# Mutating a minibinder against a bacterial glutaredoxin domain-containing protein

The target was a glutaredoxin domain-containing protein from bacteria.

Target sequence: MASRARGTGAAGVRSVVVYSGPGCPACGQLKTYLRRHGVAFREVDISRDPHAAEKIARRSGQMAVPQTDINGRLVVGFDRATLDRLLGIQSKGVDS

Starting binder: QLNPYQQLKRIMKRIGRRARRTGDKRRARREMRREARRIAKSLSPQEAEFLKQLLLYRMEALLA

Predicted complex (target, then binder):
Amino acid sequence: MASRARGTGAAGVRSVVVYSGPGCPACGQLKTYLRRHGVAFREVDISRDPHAAEKIARRSGQMAVPQTDINGRLVVGFDRATLDRLLGIQSKGVDS
Amino acid sequence: QLNPYQQLKRIMKRIGRRARRTGDKRRARREMRREARRIAKSLSPQEAEFLKQLLLYRMEALLA
């Protein structure tokens, strides 16, 4: 579903790439969060891809993981509020 | 205001230009690594690993 950019973009989200690295608890939390909410994504480990590391640092100005590229827009860190808005995830509002 | 990525980028460009002039690539790699480590002292381990990857990507391109 997420790897198919054509024909499945009803929610407006076409591409999700998670940039992760070793020793990164927030990276694990982010991936778990995305999986829990049914968000398909590709993962790029920056410790194995210096080109990807340079690219996201240049684009965001931040040397940090995780970073999530959603339709060409980088989100730095596990910024749940921004991720929810860009991905259409309903947060905990229905419970309280 | 220069963030750590911009700081390393500027320093590496300067070292690379000297290395292209002198031909001493081995010294240049050593100096670039030293500067990256210096900048990384003020960073979290995660940021330091990230900076290391940026170093590896740019170092060889600047010395080519």
């Amino acid at each position: 579903m997420a790897s198919r950019a054509r024909g499945t973009g009803a929610a407006g989200v076409r591409s999700v790439v998670v940039y992760s690295g070793p020793g990164c608890p927030a990276c694990g939390q982010l991936k778990t969060y995305l999986r829990r909410h049914g968000v398909a994504f590709r993962e790029v480990d920056i410790s194995r891809d210096p080109h990807a590391a340079e690219k996201i640092a240049r684009r965001s100005g931040q040397m940090a993981v995780p970073q999530t590229d959603i339709n060409g827009r980088l989100v730095v860190g596990f910024d749940r509020a921004t991720l929810d808005r860009l991905l259409g995830i309903q947060s905990k509002g229905v419970d309280s | 205001q220069l963030n750590p990525y911009q700081q390393l980028k500027r320093i590496m460009k300067r070292i690379g230009r000297r290395a292209r002039r002198t031909g001493d690539k081995r010294r240049a790699r050593r100096e670039m690594r030293r500067e990256a480590r210096r900048i990384a002292k003020s960073l979290s381990p995660q940021e330091a690993e990230f900076l290391k990857q940026l170093l590896l990507y740019r170092m060889e391109a600047l010395l080519a």

All structures and effects on binding described here came from computational prediction, not from laboratory measurement.

## The middle of helix 3 and the start of helix 1

F50W in the binder likely gave a poorer binder than the starting design, which was the first reference. F50, on helix 3, had nestled among target I46, A53, I56, A57, M63, A64 and V65. With tryptophan, the binder could not be placed reliably, suggesting that the larger ring did not fit this hydrophobic pocket.

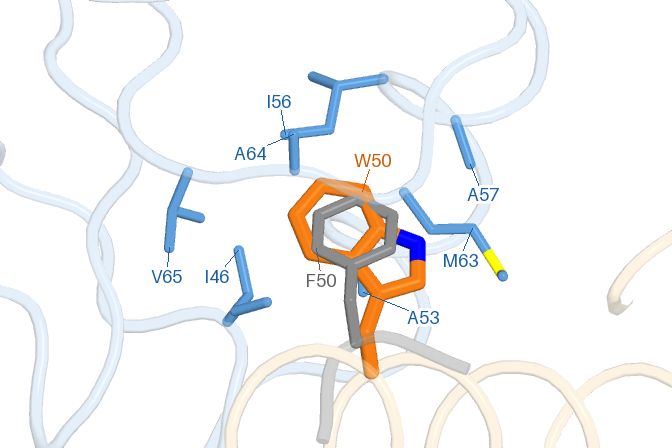
F50W among target I46, A53, I56, A57 and M63 to V65, with the old side chain gray, the new one orange and target residues blue. In every panel, a dashed line is a polar contact in that particular model; only those that persist from model to model count as bonds in the text.

For L54V, predicted binding to the target was much higher. The leucine, one turn along from binder F50, had touched target E54, A57 and M63, whereas valine rested against target A53 and M63. Binder Y5 gained packing against target E54, and binder Q46 gained a hydrogen bond to the backbone of target G23 and contact with C24. The shorter side chain may have let the surfaces settle together. This variant became the reference.

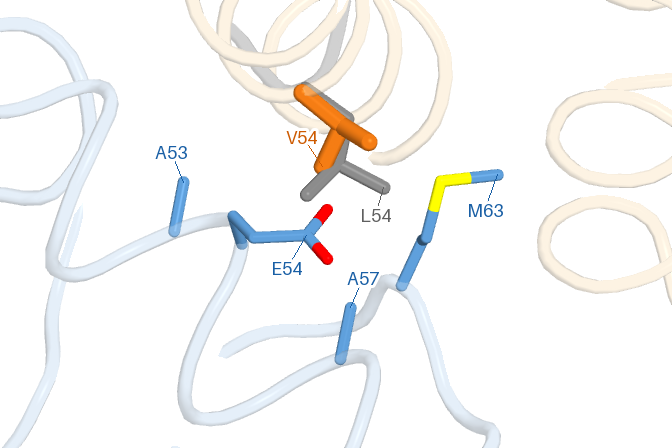
L54V beside target A53, E54, A57 and M63.

According to the prediction, F50T made the binder far worse at holding the target. No dependable binding geometry emerged. A small, polar threonine probably left empty much of the nonpolar pocket that phenylalanine had filled.

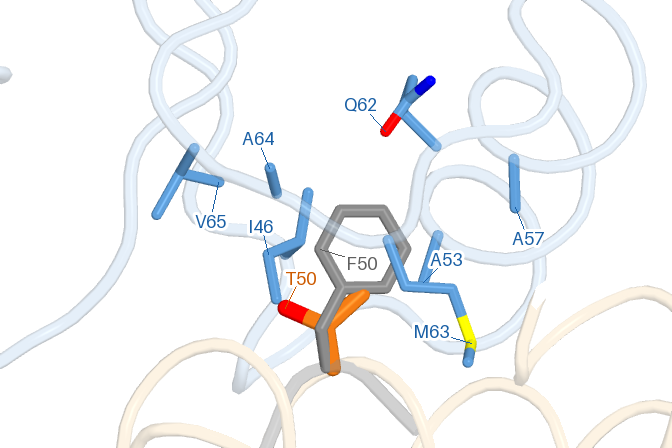
F50T overlaid on the reference pose, with target I46, A53, A57 and Q62 to V65.

L51Q was likely, relative to the reference, highly beneficial for binding. Both side chains lay against target M63, while binder Q46 lost contact with target C24 and binder E49 with target S47. These contacts did not explain the gain. The new reference carried L54V+L51Q.

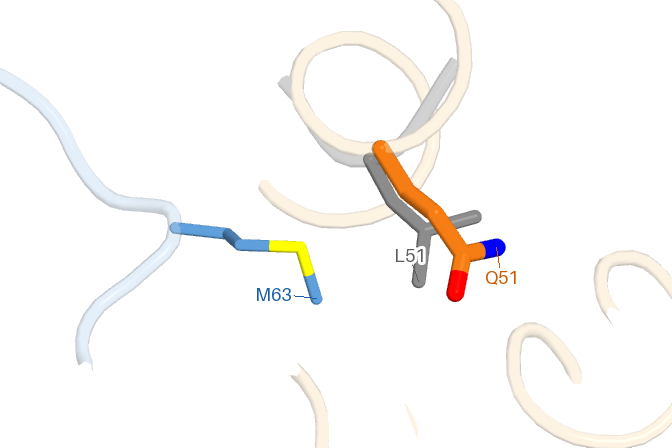
L51Q next to target M63.

The predicted change in binding for P4F+Y5I+F50M+Q51G was a large decrease. The variant had no convincing placement. It removed the pocket ring of binder F50, the Q51 side chain beside target M63, and binder Y5, which had hydrogen-bonded to target E54 and lain across A57, R58 and M63. Glycine could also have loosened helix 3, but the effects could not be separated here.

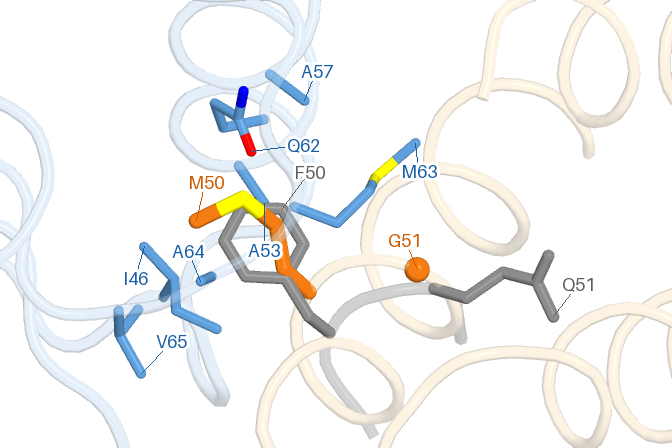
F50M and Q51G with target I46, A53, A57 and Q62 to V65.

## Along helix 3 and the N-terminal loop

E60R likely left the binder on par with the reference and was not kept. The glutamate, late in helix 3, had made no stable contact, and arginine only grazed target P50. The position seemed too peripheral for a charge reversal to matter.

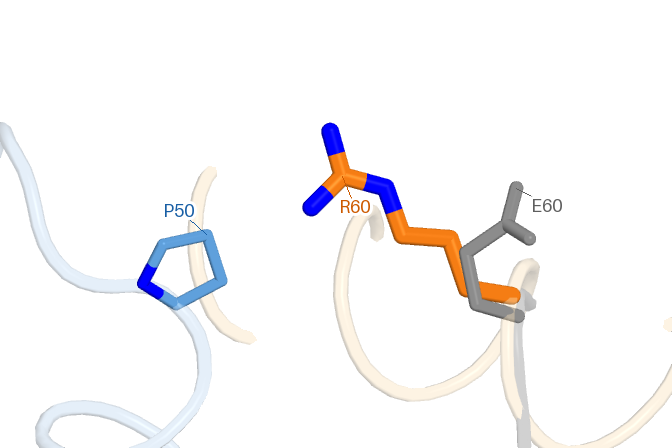
E60R near target P50.

For N3H, computed binding was much lower. N3, in the binder's N-terminal loop, had hydrogen-bonded to the backbone of target G61. With histidine, the arrangement of the complex became uncertain. The ring may have fitted poorly there, or lacked asparagine's ability to cap the start of a helix.

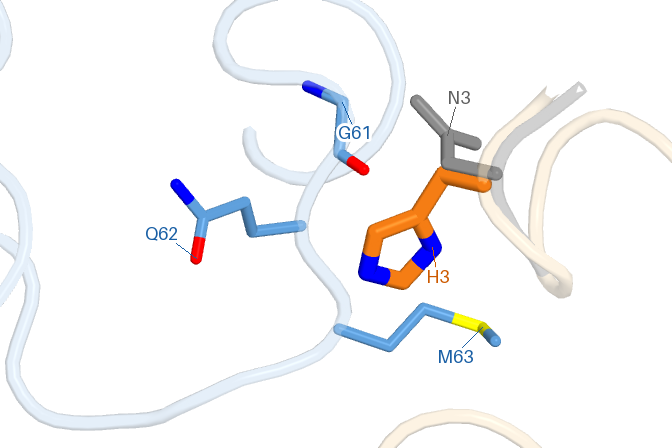
N3H overlaid on the reference pose, with target G61, Q62 and M63.

According to the prediction, Q51I greatly weakened the binder's hold. Glutamine had touched target M63, but isoleucine found no lasting partner and the binder moved. Binder N3 lost its hydrogen bond to target G61, and binder Y5 left target A57 and R58. New contacts, including a salt bridge from binder K9 to target E54, apparently did not compensate. Since leucine had also fared worse than glutamine, this position seemed to disfavor branched hydrophobic side chains.

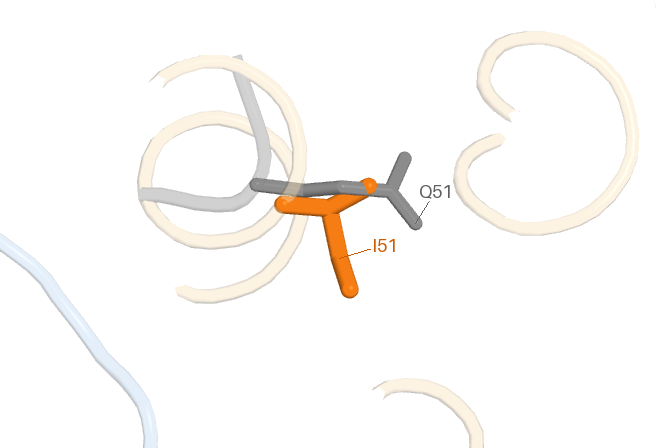
Q51I, with the reference binder overlaid on the variant's pose.

A61K was likely neutral for binding, and the reference stayed. Neither side chain, near the end of helix 3, engaged the target consistently. A close approach between the like charges of binder R58 and target R58 disappeared, without evident benefit.

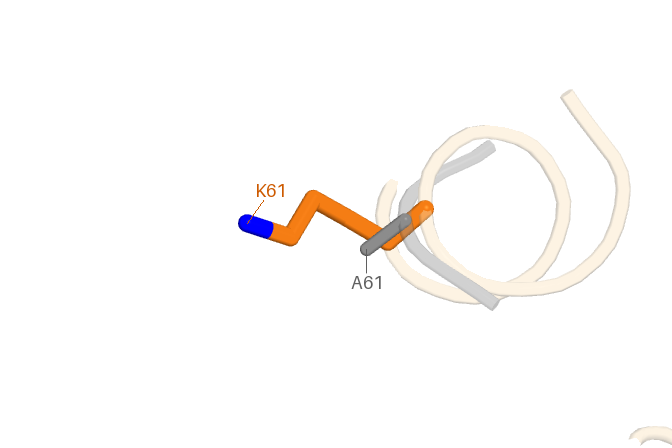
A61K on the binder.

## The hydrophobic pocket and the target helix beside it

The computed change in binding for F50Y was a steep decrease. The prediction no longer settled on a bound arrangement. Tyrosine added only a hydroxyl to the ring enclosed by target I46, I56, M63 and their neighbors, so the pocket probably lacked either room or a hydrogen-bond partner for it.

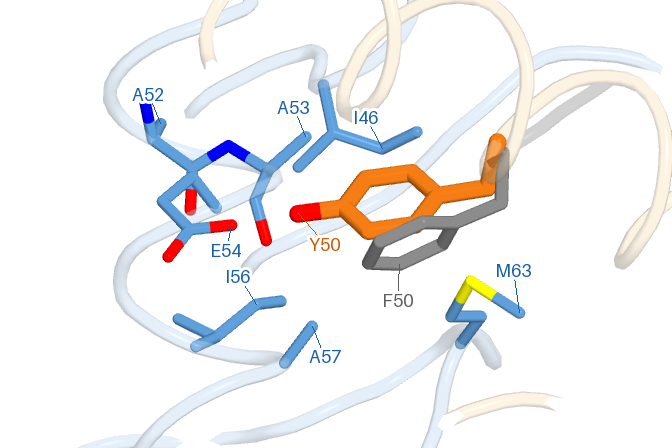
F50Y overlaid on the reference pose, with target I46, A52 to E54, I56, A57 and M63.

N3Q+Y5E+E47W+Y57D likely produced a far poorer binder than the reference. Its position on the target was unresolved. Previously, binder N3 and Y5 had hydrogen-bonded to target G61 and E54, binder E47 had brushed target M63, and binder Y57 had covered target P50, H51 and E54. Replacing both tyrosines with acids near target E54 plausibly traded packing for repulsion, although no mutation was isolated.

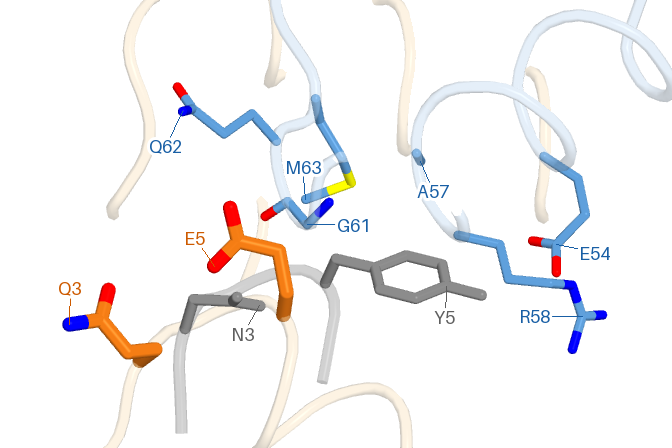
Y5E and N3Q overlaid on the reference pose, with target E54, A57, R58 and G61 to M63.

For P4E+K9D+Q46V+F50W, predicted binding was far lower. Again no reliable complex emerged. Binder P4 had skimmed target M63, and binder Q46 had rested on target V65. K9D might have relieved repulsion from target R58, but any such benefit was hidden. F50W had been unfavorable alone and may have contributed.

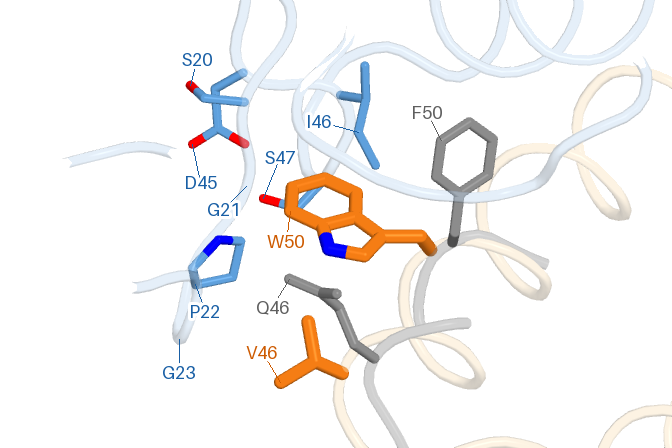
F50W and Q46V overlaid on the reference pose, with target S20 to G23 and D45 to S47.

According to the prediction, Y5F left the binder much less able to hold the target. Without the hydroxyl, the hydrogen bond to target E54 was gone, and the ring retained only its contact with target M63. The binder shifted, gaining contacts at target C24 and V65, while binder N3 lost its bond to target G61 and binder F50 left target A57. The hydroxyl appeared to help fix helix 1 against the target helix.

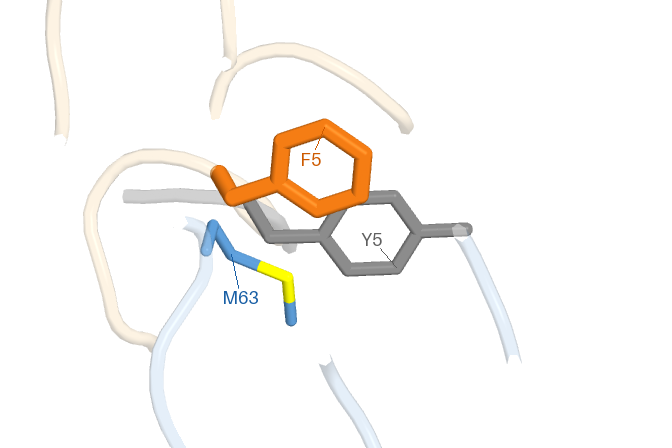
Y5F near target M63, with the reference binder overlaid on the variant's pose.

F50M was likely very detrimental to binding. Methionine reached target I46 and M63 but gave up the ring's contacts with A53, I56, A57, A64 and V65. Hydrophobicity alone seemed insufficient, as a slender, flexible chain could not cover the same surface as a flat ring.

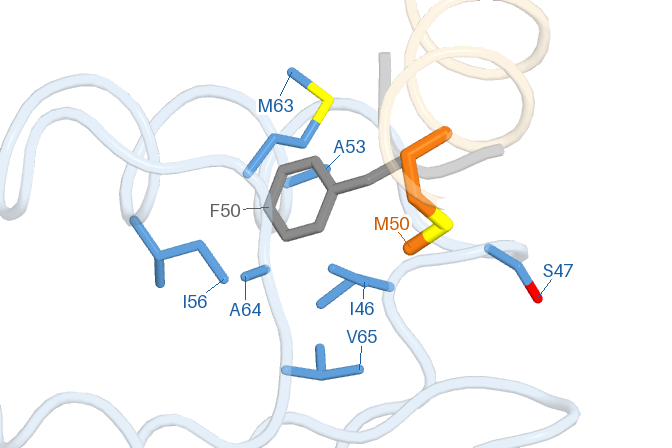
F50M among target I46, S47, A53, I56 and M63 to V65.

## The surface around target P50

The predicted change in binding for P4Y+Q53I+R58F+E60R was an increase. Binder Q53 had touched target S47 and P50 and hydrogen-bonded to the S47 backbone. Isoleucine gave up that bond but extended the packing to target I46 and A53, a largely nonpolar patch. R58F removed both a salt bridge to target E54 and a like charge near target R58. Binder Y4, F58 and R60 made only glancing contact with target M63, E54 and P50, respectively.

Elsewhere, binder L43 met target M63 as binder Y5 left it, binder V54 reached target E54, and binder N3 exchanged its hydrogen bond for packing against target G61. The broader footprint of I53 was a plausible contributor, but only E60R had been tried alone, with no clear effect. All four mutations entered the reference.

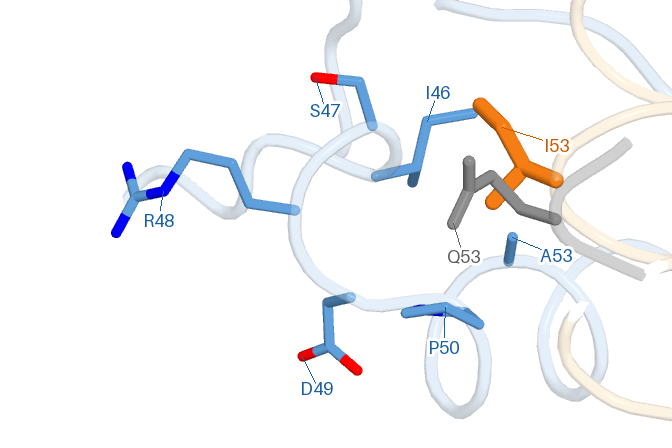
Q53I with target I46 to P50 and A53.

I53Y likely gave a binder comparable to the reference, and isoleucine was retained. Tyrosine kept the contacts with target I46 and S47 but lost those with P50 and A53. The position appeared to tolerate quite different shapes, which cautioned against crediting the previous gain to contact with target A53.

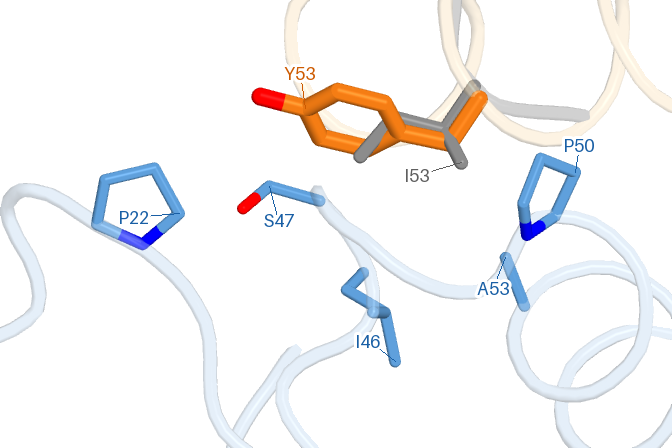
I53Y with target P22, I46, S47, P50 and A53.

For Y57K, modelled binding was lower. The tyrosine on helix 3 had spread over target P50, H51 and E54. Lysine kept P50 and E54 and formed a salt bridge with the latter, but lost H51. The ion pair was apparently worth less than a broad aromatic surface against the proline and histidine rings.

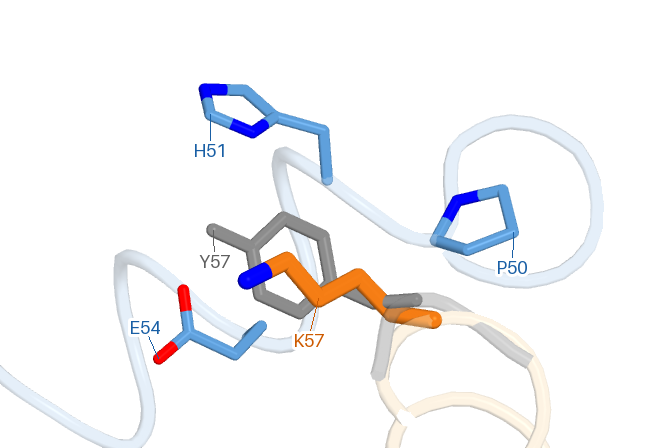
Y57K facing target P50, H51 and E54.

## The N-terminal loop and helix 1

According to the prediction, N3G made the binder far worse at holding the target. Asparagine had lain against target G61, whereas glycine made no persistent contact. The binder repositioned, and its Y5 lost the hydrogen bond to target E54 and the packing against A57 and R58, although binder L2, Y4 and I53 found new contacts. Because this reference already lacked the hydrogen bond to target G61, asparagine may have mattered more for shaping the entry into helix 1, a reading that also fitted N3H.

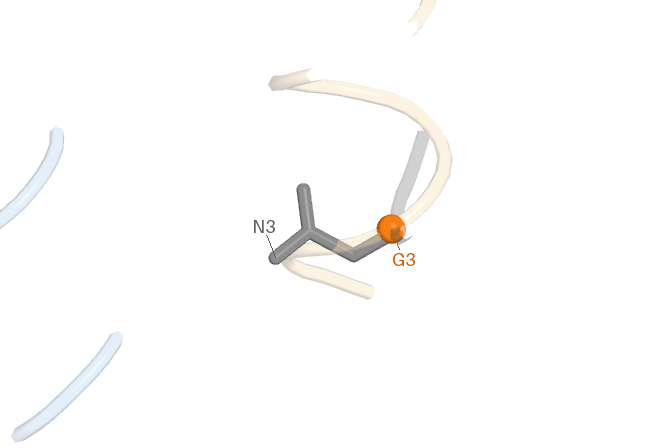
N3G, with the reference binder overlaid on the variant's pose.

L8F was likely, relative to the reference, strongly detrimental to binding. The leucine on helix 1 had only brushed target M63. Phenylalanine made no stable contact, and the binder sat differently on the target. So slight a contact hardly explained the loss, but the bulkier ring may have disturbed packing between the binder's own helices.

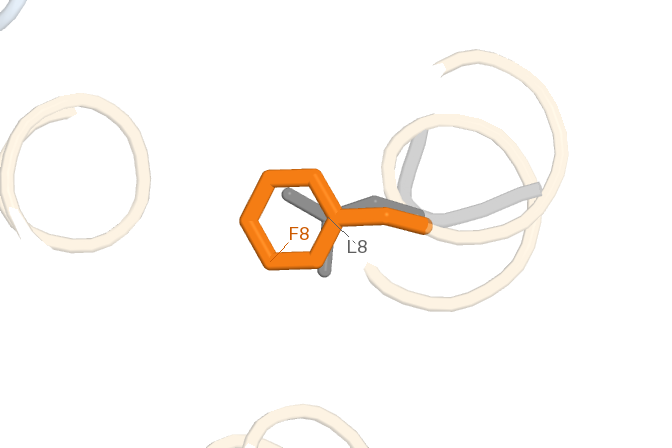
L8F, with the reference binder overlaid on the variant's pose.

## The whole interface

The best design carried P4Y+L51Q+Q53I+L54V+R58F+E60R. It was predicted to bind far better than the starting design, and its interface was modelled with confidence.

Final binder: QLNYYQQLKRIMKRIGRRARRTGDKRRARREMRREARRIAKSLSPQEAEFQKIVLLYFMRALLA

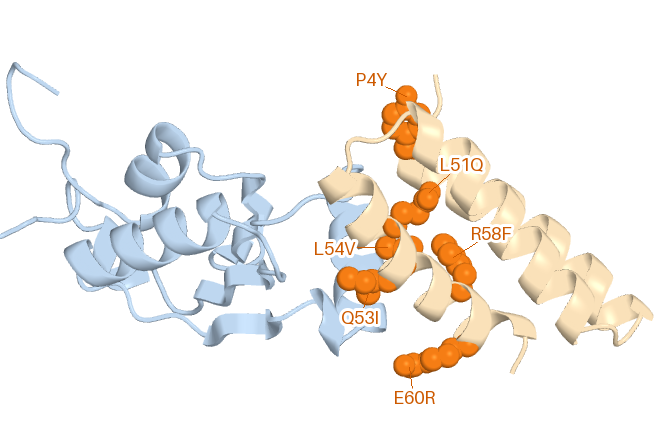
The final complex, with the target pale blue, the binder pale orange and side chains that differ from the start as orange spheres.

The predictions favored a phenylalanine at binder position 50, filling the pocket formed by target I46, A53, I56, A57, M63, A64 and V65. Around it on helix 3, they preferred a compact valine at 54, glutamine at 51 beside target M63, and tyrosine at 57 across target P50, H51 and E54. Binder position 53 accepted isoleucine or tyrosine against target I46 and S47, and the peripheral positions 60 and 61 tolerated positive charge. Near the binder's N terminus, they favored asparagine at 3 beside target G61, tyrosine at 5 with its hydroxyl bonded to target E54, and leucine at 8.

The predictions argued against a larger, more polar or more flexible side chain at binder position 50, leucine or isoleucine at 51, leucine at 54, histidine or glycine at 3, and phenylalanine at 8. They also disfavored removing the hydroxyl of binder Y5 or trading the ring of binder Y57 for a salt bridge.